# Designing a minibinder for a DNA polymerase beta domain

The target is the DNA polymerase beta domain protein region from *Leptonema illini*.

Target sequence: MTNVIFHPPRHPADMAYREGIVKQLQLLLKDRVDQAYIFGSFTTEGFHGDSDLDLILICRTEEPFVERGRSFFDLFDLGIAIDLLVYTPEEWEQIKREKPVGFWKSAVATLRQIL

Starting binder sequence: MRRSYIGRLLRIVAKNLEGFAGNPEKILTLLKELVKAVEKSDEPISEEEFRKYYEEMKKVIEEAKKETDDPDSKDILSRAETELEKLLEIYRER

Modelled complex:
């Protein structure tokens, strides 16, 4: 078989896959959070099949920071590794008010609100 | 899960300490929460993950102490160091 060599555009399946994950997140998180954001490689051209989904959720909670992810354990069934961070609105306001450093400097650069 | 639950907590707390480096009270609170969560778990702690995130957290506290002249902030950060030592002791007994 004769091959024709060309430079294809970005893989549409990767874009459709990521948009499918975002839609599933929006459905699962509806009415459970005040806001939700994704960031990191999932939002960039650096995304690969083994990449984590970095997810930030903003909601009012009385739980200690380290325990908050338990309420969102159903998200881990989406078939992608999730790094989940849950903040109260007050904590989120503090983060936004301060100059980002370290981890947050990178996160702000790619932040995308999905709820 | 790609990582153990305790490994995820170590990672998340270490990253958040970087983001709250200007807030000694939040640093102390996060470390107290981490120690409490690790104490409740019987899960083994990976040596590689522990050493990595322990060192990251230690560096954040040390840098935060250098950045403040405030005695109350230094005291809070010294208490945060005590919490980190508790974490090390728990790890060594696992």
């Amino acid at each position: 078989m004769t091959n024709v060599i060309f430079h294809p555009p970005r893989h549409p399946a990767d874009m459709a896959y990521r948009e499918g994950i975002v839609k599933q997140l929006q459905l699962l998180l509806k009415d459970r959070v005040d806001q939700a954001y994704i960031f990191g490689s999932f939002t960039t051209e650096g995304f690969h099949g083994d990449s984590d989904l970095d997810l930030i959720l903003i909601c009012r909670t009385e739980e200690p920071f380290v325990e908050r992810g338990r309420s969102f354990f159903d998200l881990f069934d989406l078939g992608i590794a999730i790094d989940l961070l849950v903040y109260t609105p007050e904590e989120w306001e503090q983060i936004k008010r301060e100059k980002p450093v370290g981890f947050w400097k990178s996160a702000v650069a790619t932040l995308r609100q999905i709820l | 899960m790609r990582r153990s639950y305790i490994g995820r907590l170590l990672r998340i707390v270490a990253k958040n300490l970087e983001g709250f480096a200007g807030n000694p009270e939040k640093i102390l609170t996060l470390l107290k929460e981490l120690v409490k969560a690790v104490e409740k778990s019987d899960e083994p702690i990976s040596e590689e993950e522990f050493r990595k995130y322990y060192e990251e957290m230690k560096k954040v506290i040390e840098e935060a102490k250098k950045e403040t002249d405030d005695p109350d902030s230094k005291d809070i950060l010294s208490r945060a160091e005590t919490e980190l030592e508790k974490l090390l002791e728990i790890y060594r007994e696992r």

Every structure and binding outcome here comes from computation rather than experiment.

## Mutant 1

How would you characterise the effect of the binder swaps Arg2→His + Arg8→Asp + Glu33→Leu?

Very unfavourable: predicted binding suffers badly, and the starting design remains the incumbent. Binder Arg8 originally rests against target Phe76, and binder Glu33 hydrogen-bonds to the backbone of target Phe65. Leucine's side chain cannot make that bond, but the mutant has no reliable pose, so the cause is uncertain.

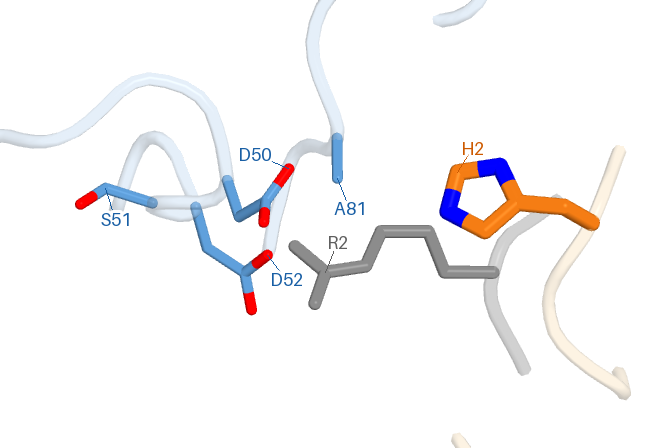
Arg2→His overlaid on the earlier pose near target Asp50, Ser51 and Asp52, with the old side chain gray, the new one orange and target residues blue. In every panel, a dashed line is a polar contact in that particular model; the text counts only contacts that most of the models share.

## Mutant 2

How does binding shift, if at all, with Ala21→Gln?

It shifts upward in the prediction, making this mutant the incumbent. Neither side chain at this binder loop position touches the target consistently, so contacts do not explain the gain.

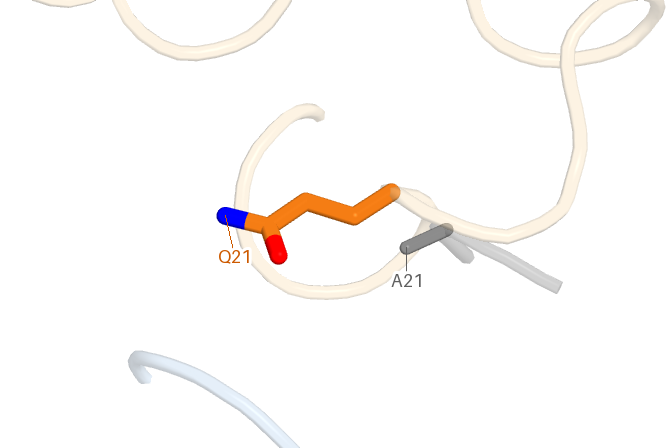
Ala21→Gln, with no target residue near enough to draw.

## Mutant 3

Does Gly19→Met + Phe20→Thr + Glu33→Gln make this a weaker binder?

Yes, it is predicted to be weaker. In the binder's first helix, Met19 reaches target Ile95, Phe103 and Trp104, where glycine only grazes the surface. Binder Gln33 keeps glutamate's contacts, and position 20 has no steady contact either way, leaving the loss unexplained.

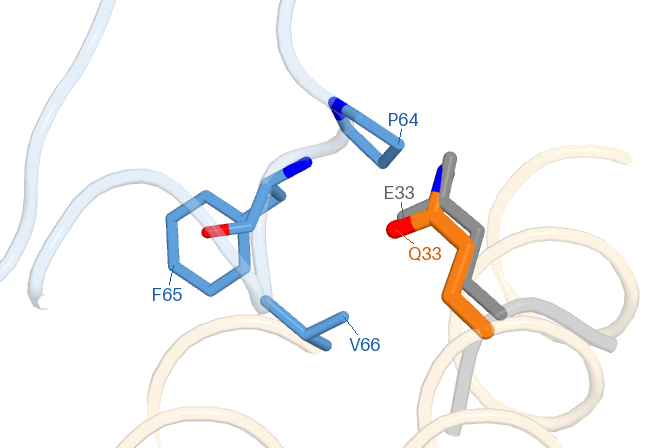
Glu33→Gln beside target Pro64, Phe65 and Val66.

## Mutant 4

What is the effect of Leu30→Lys on binding?

Unfavourable: modelled binding suffers. Both side chains reach from the binder's second helix to target Phe65, whose nonpolar ring probably suits leucine better than a charged neighbour.

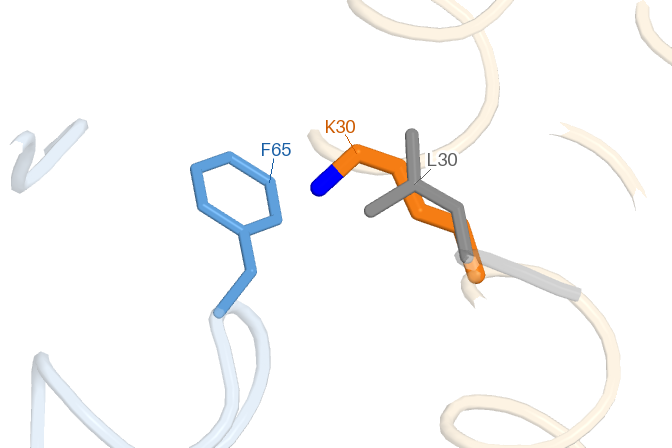
Leu30→Lys beside target Phe65.

## Mutant 5

Can you tell how binding shifts, if at all, with Asn16→His?

Predicted binding shifts downward. Both first-helix residues touch target Phe65 and hydrogen-bond to target Tyr87. Histidine also leans on that tyrosine, so the contacts offer no clear reason for the decline.

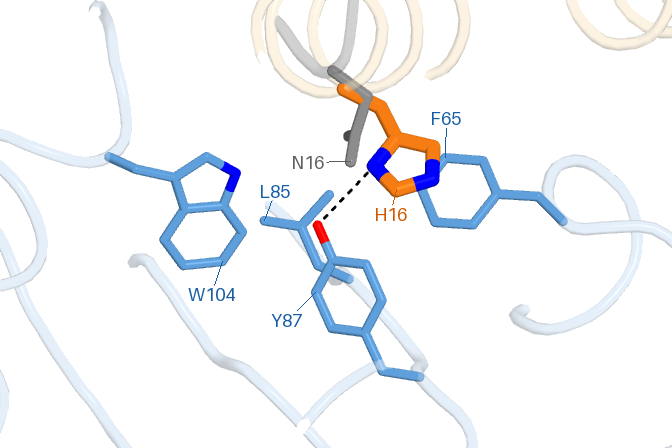
Asn16→His among target Phe65, Leu85, Tyr87 and Trp104.

## Mutant 6

Does Arg11→Phe + Ile12→Thr + Gly19→Met weaken the binder?

Yes, computed binding is weaker. Binder Met19 fills out the patch around target Ile95 and Trp104, but binder positions 11 and 15 lose their salt bridges to target Asp83. Binder Thr12 also gives up target Leu85, which the new phenylalanine touches instead. The lost charge pairs may outweigh the added packing.

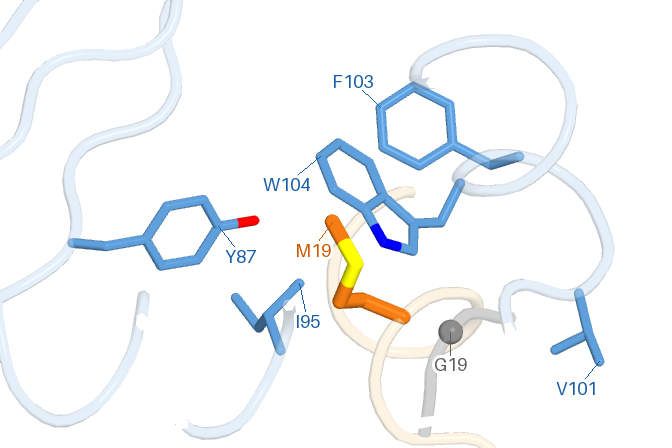
Gly19→Met near target Tyr87, Ile95, Phe103 and Trp104.

## Mutant 7

How would you describe the effect of Leu9→Phe + Arg11→His + Lys26→Thr?

Strongly unfavourable: predicted binding drops sharply. In the incumbent, Leu9 touches target Val66, Arg11 pairs with target Asp83, and Lys26 skims target Glu91. Extra bulk at position 9 or lost charge at 11 could matter, but no dependable pose emerges to show it.

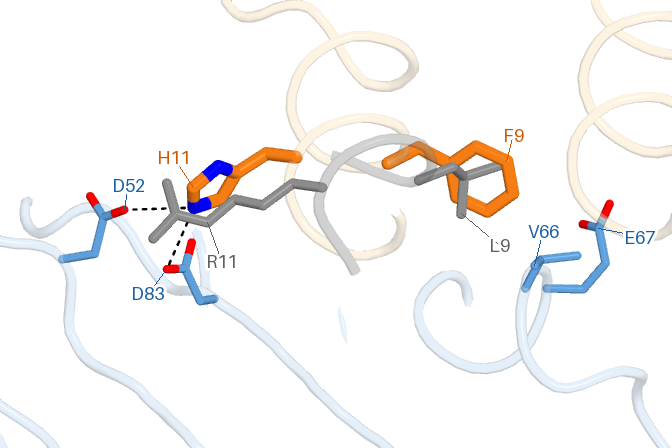
Arg11→His and Leu9→Phe near target Asp52, Val66, Glu67 and Asp83.

## Mutant 8

Which way, if any, does binding move with Ile12→Val + Lys15→Phe + Glu33→Met?

It moves far downward in the model. The swaps remove the binder groups that pair with target Asp83 and hydrogen-bond to the backbone of target Phe65. That is only a possible cause, since the mutant cannot be placed with confidence.

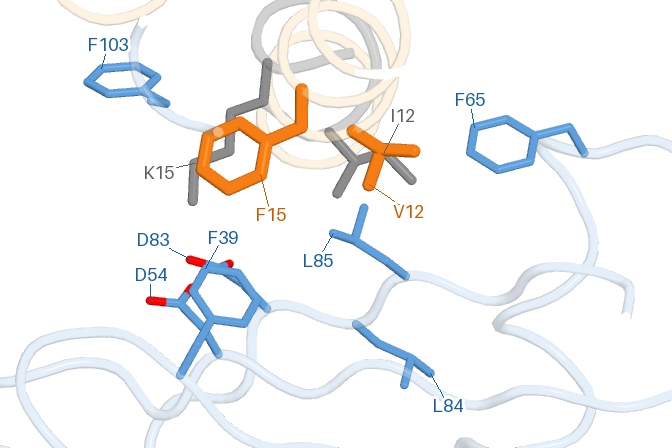
Lys15→Phe and Ile12→Val near target Phe65, Asp83, Leu85 and Phe103.

## Mutant 9

Does Leu9→Ala + Ile12→Pro + Leu30→Asn make this a weaker binder?

No, it is predicted to be far stronger, and it becomes the incumbent. Locally, contact shrinks: binder Ala9 and Asn30 only brush target Val66 and Phe65 respectively, while binder Pro12 keeps target Phe65 but leaves Leu85. Binder Glu33 also loses its bond to the target backbone.

Elsewhere, binder Arg3 gains target Phe73 and a salt bridge to target Asp77, and binder Tyr5 settles against target Val66. Proline often bends or disrupts a helix, so the first helix may sit differently, though this mutant cannot separate the three swaps.

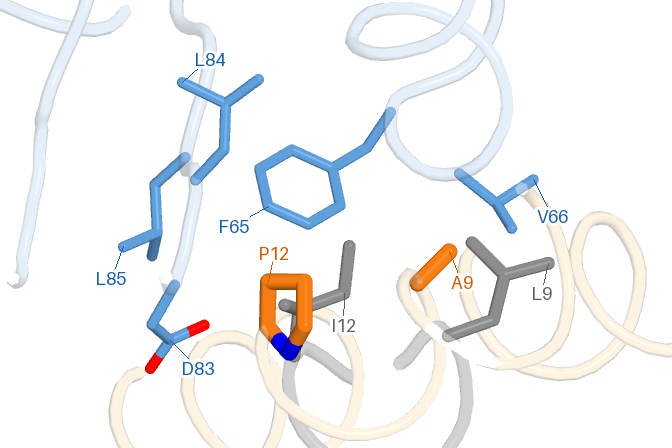
Ile12→Pro and Leu9→Ala near target Phe65, Val66 and Leu85.

## Mutant 10

How would you characterise the effect of Asn16→His + Gly19→Met + Ile90→Ala?

Favourable: predicted binding improves, and this mutant takes over as incumbent. Binder Met19 nestles among target Tyr87, Ile95, Phe103 and Trp104, a greasy patch that glycine cannot fill, and binder Phe20 gains target Ile95. Binder His16 keeps asparagine's contacts, while position 90 makes no steady ones. Methionine is a plausible contributor, but its presence in mutants 3 and 6 suggests that context matters.

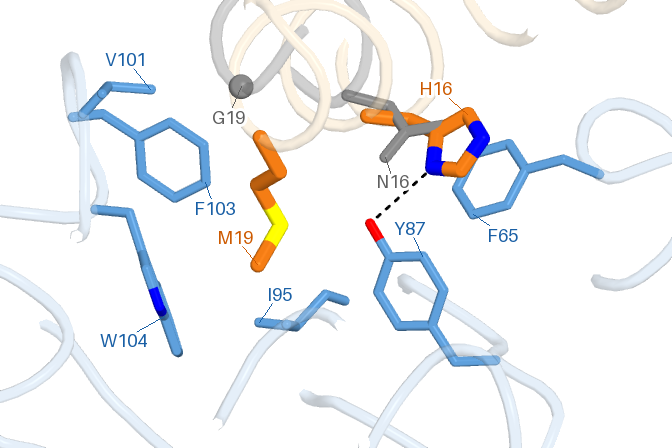
Gly19→Met and Asn16→His near target Phe65, Tyr87, Ile95 and Trp104.

## Mutant 11

How does binding shift, if at all, with Arg3→Val + Pro12→Thr + Lys26→Met?

Computed binding shifts steeply downward. Binder Val3 still touches target Phe73 but cannot form the salt bridge to target Asp77. Binder Thr12 keeps target Phe65, position 26 loses only glancing contacts, and binder Tyr5 loses its backbone bond to target Gly69. A looser hold near the binder's N-terminus may be responsible.

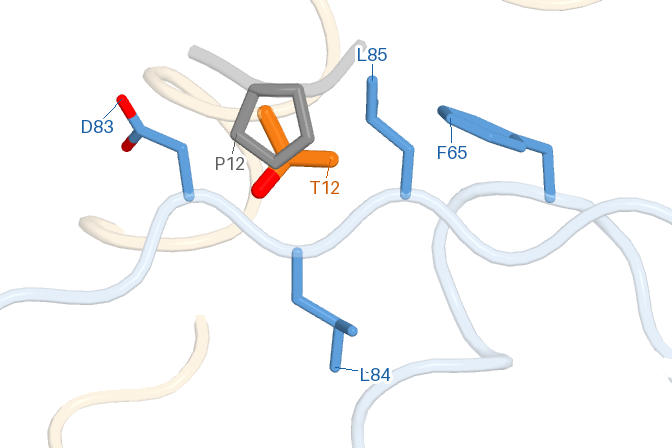
Pro12→Thr near target Phe65, Asp83, Leu84 and Leu85.

## Mutant 12

Does Pro12→Val weaken the binder?

Yes, predicted binding is much weaker. Valine keeps target Phe65 and adds Leu85, yet binder Arg3 loses target Phe73 and Asp77, while binder Glu33 regains its bond to the target backbone. This single swap reverses much of mutant 9's contact shift, suggesting that proline matters by positioning the helix.

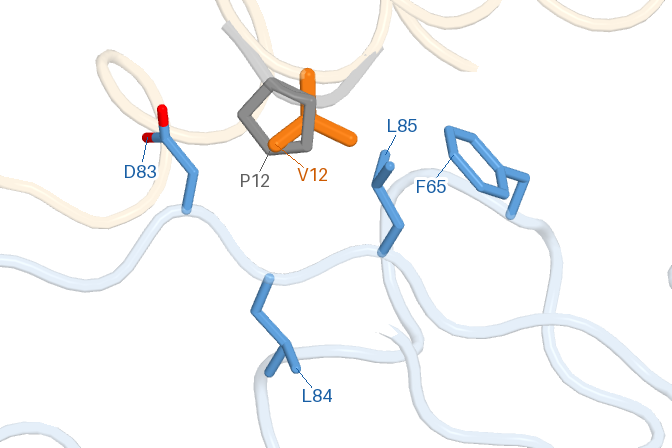
Pro12→Val near target Phe65, Asp83, Leu84 and Leu85.

## Mutant 13

What effect does Lys15→Ser + Met19→Gln + Gln21→Leu have?

A very unfavourable one: modelled binding suffers heavily. Binder Ser15 lacks lysine's salt bridges to target Asp54 and Asp83, and binder Gln19 trades methionine's broad packing for a hydrogen bond to target Tyr87. Either loss could contribute, while binder Leu21 makes no lasting contact.

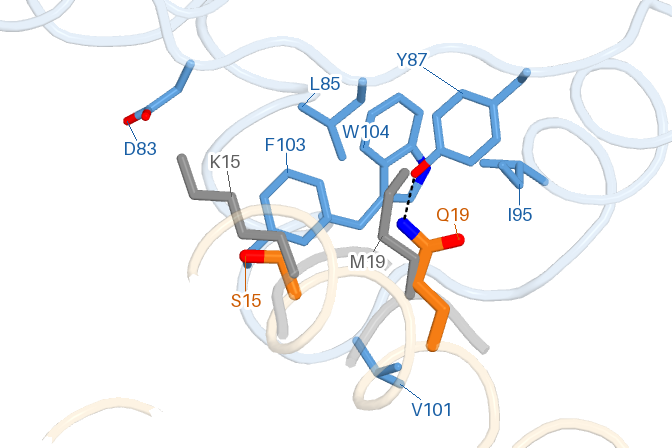
Met19→Gln and Lys15→Ser near target Asp83, Tyr87, Phe103 and Trp104.

## Mutant 14

Can you tell how binding shifts, if at all, with Arg3→Tyr + Glu18→Ser + Glu43→Gln?

Predicted binding hardly shifts, so the incumbent stays. Binder Ser18 preserves the hydrogen bond to the backbone of target Phe103. Binder loop positions 3 and 43 lose their salt bridges to target Asp77 and Arg70 respectively, so those pairs appear dispensable here, and the Asp77 bridge alone is unlikely to explain earlier losses.

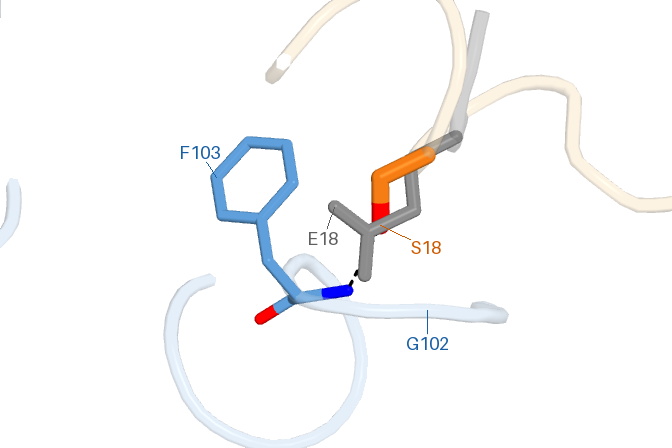
Glu18→Ser beside target Gly102 and Phe103.

## Mutant 15

Does Tyr5→Lys + Glu18→Ala + Met19→Ser make this a weaker binder?

Yes, far weaker by prediction. Binder Tyr5 lies along the target helix from Val66 to Phe73, hydrogen-bonding to its backbone, whereas lysine retains only Phe73. Binder Ala18 loses the bond to target Phe103, and binder Ser19 replaces most of methionine's packing with hydrogen bonds. Both ends of the first helix probably lose their grip.

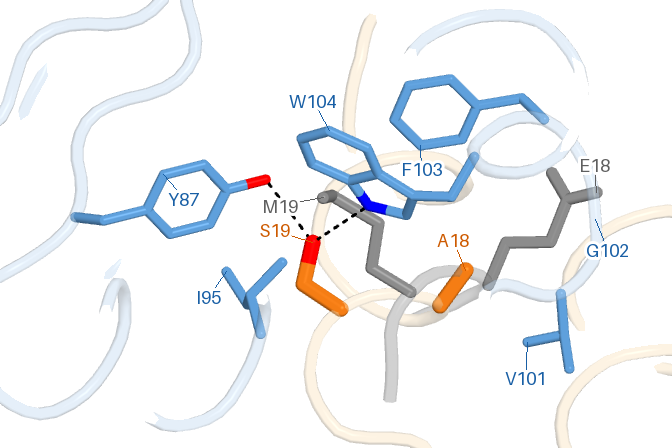
Met19→Ser and Glu18→Ala near target Tyr87, Gly102, Phe103 and Trp104.

## Mutant 16

How would you describe the effect of Pro12→Phe + Glu18→Met + Met19→Ala?

Highly unfavourable: expected binding falls sharply. Binder position 12 moves from target Phe65 to Phe76 and Leu84. Binder Met18 loses the backbone bond to target Phe103, and binder Ala19 no longer reaches target Tyr87 or Ile95. Altered helix placement and thinner packing may both contribute.

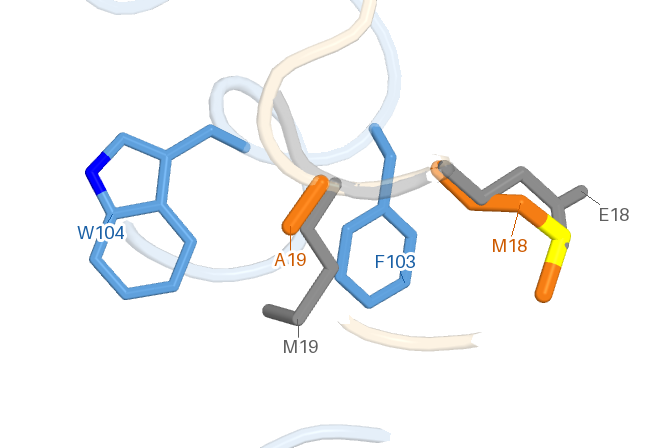
Met19→Ala and Glu18→Met near target Phe103 and Trp104, with the old binder overlaid on the new pose.

## Mutant 17

Which way, if any, does binding move with Tyr5→Asp + Arg8→Met + Glu43→Tyr?

Predicted binding moves far downward. Binder Asp5 merely grazes target Phe73, giving up tyrosine's packing and backbone bonds. Binder Met8 still covers target Phe73 and Phe76, and binder Tyr43 loses a salt bridge that mutant 14 does without. Losing Tyr5 is therefore the likeliest cause, though it is not tested alone.

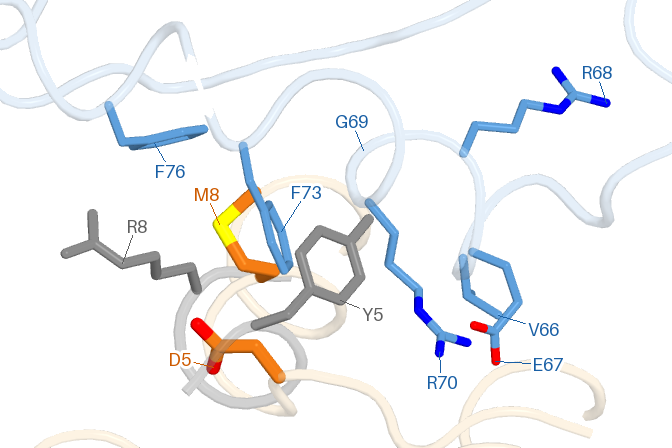
Tyr5→Asp and Arg8→Met near target Val66, Gly69, Arg70, Phe73 and Phe76.

## What this target wants

The best design is mutant 10, predicted to bind far better than the start. It carries Leu9→Ala + Ile12→Pro + Asn16→His + Gly19→Met + Ala21→Gln + Leu30→Asn + Ile90→Ala.

Final binder sequence: MRRSYIGRALRPVAKHLEMFQGNPEKILTNLKELVKAVEKSDEPISEEEFRKYYEEMKKVIEEAKKETDDPDSKDILSRAETELEKLLEAYRER

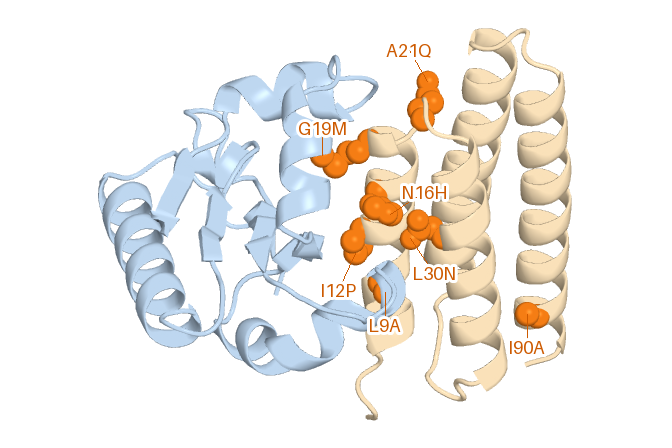
The final complex, with the target pale blue, the binder pale orange and side chains that differ from the start as orange spheres.

The predictions favour a first helix anchored at both ends. At one end, binder Tyr5 offers an aromatic ring and hydrogen bonding to the target helix around Val66 and Gly69. At the other, a long nonpolar side chain, binder Met19, covers target Tyr87, Ile95, Phe103 and Trp104. Between them, binder Pro12 beside target Phe65 has the most direct support, since replacing it alone with valine is very costly.

The predictions also favour positive charges at binder positions 11 and 15, facing target Asp52, Asp54 and Asp83, and a hydrogen-bonding side chain at binder position 18 for the backbone of target Phe103. The loop salt bridges from binder positions 3 and 43 seem more negotiable.

In the binder, the predictions argue against lysine at 30, charged replacements for Tyr5, small or polar replacements for Met19, giving up Pro12, and removing the charges at 11 and 15. Apart from positions 12 and 30, these warnings are inferred from swaps made in combination.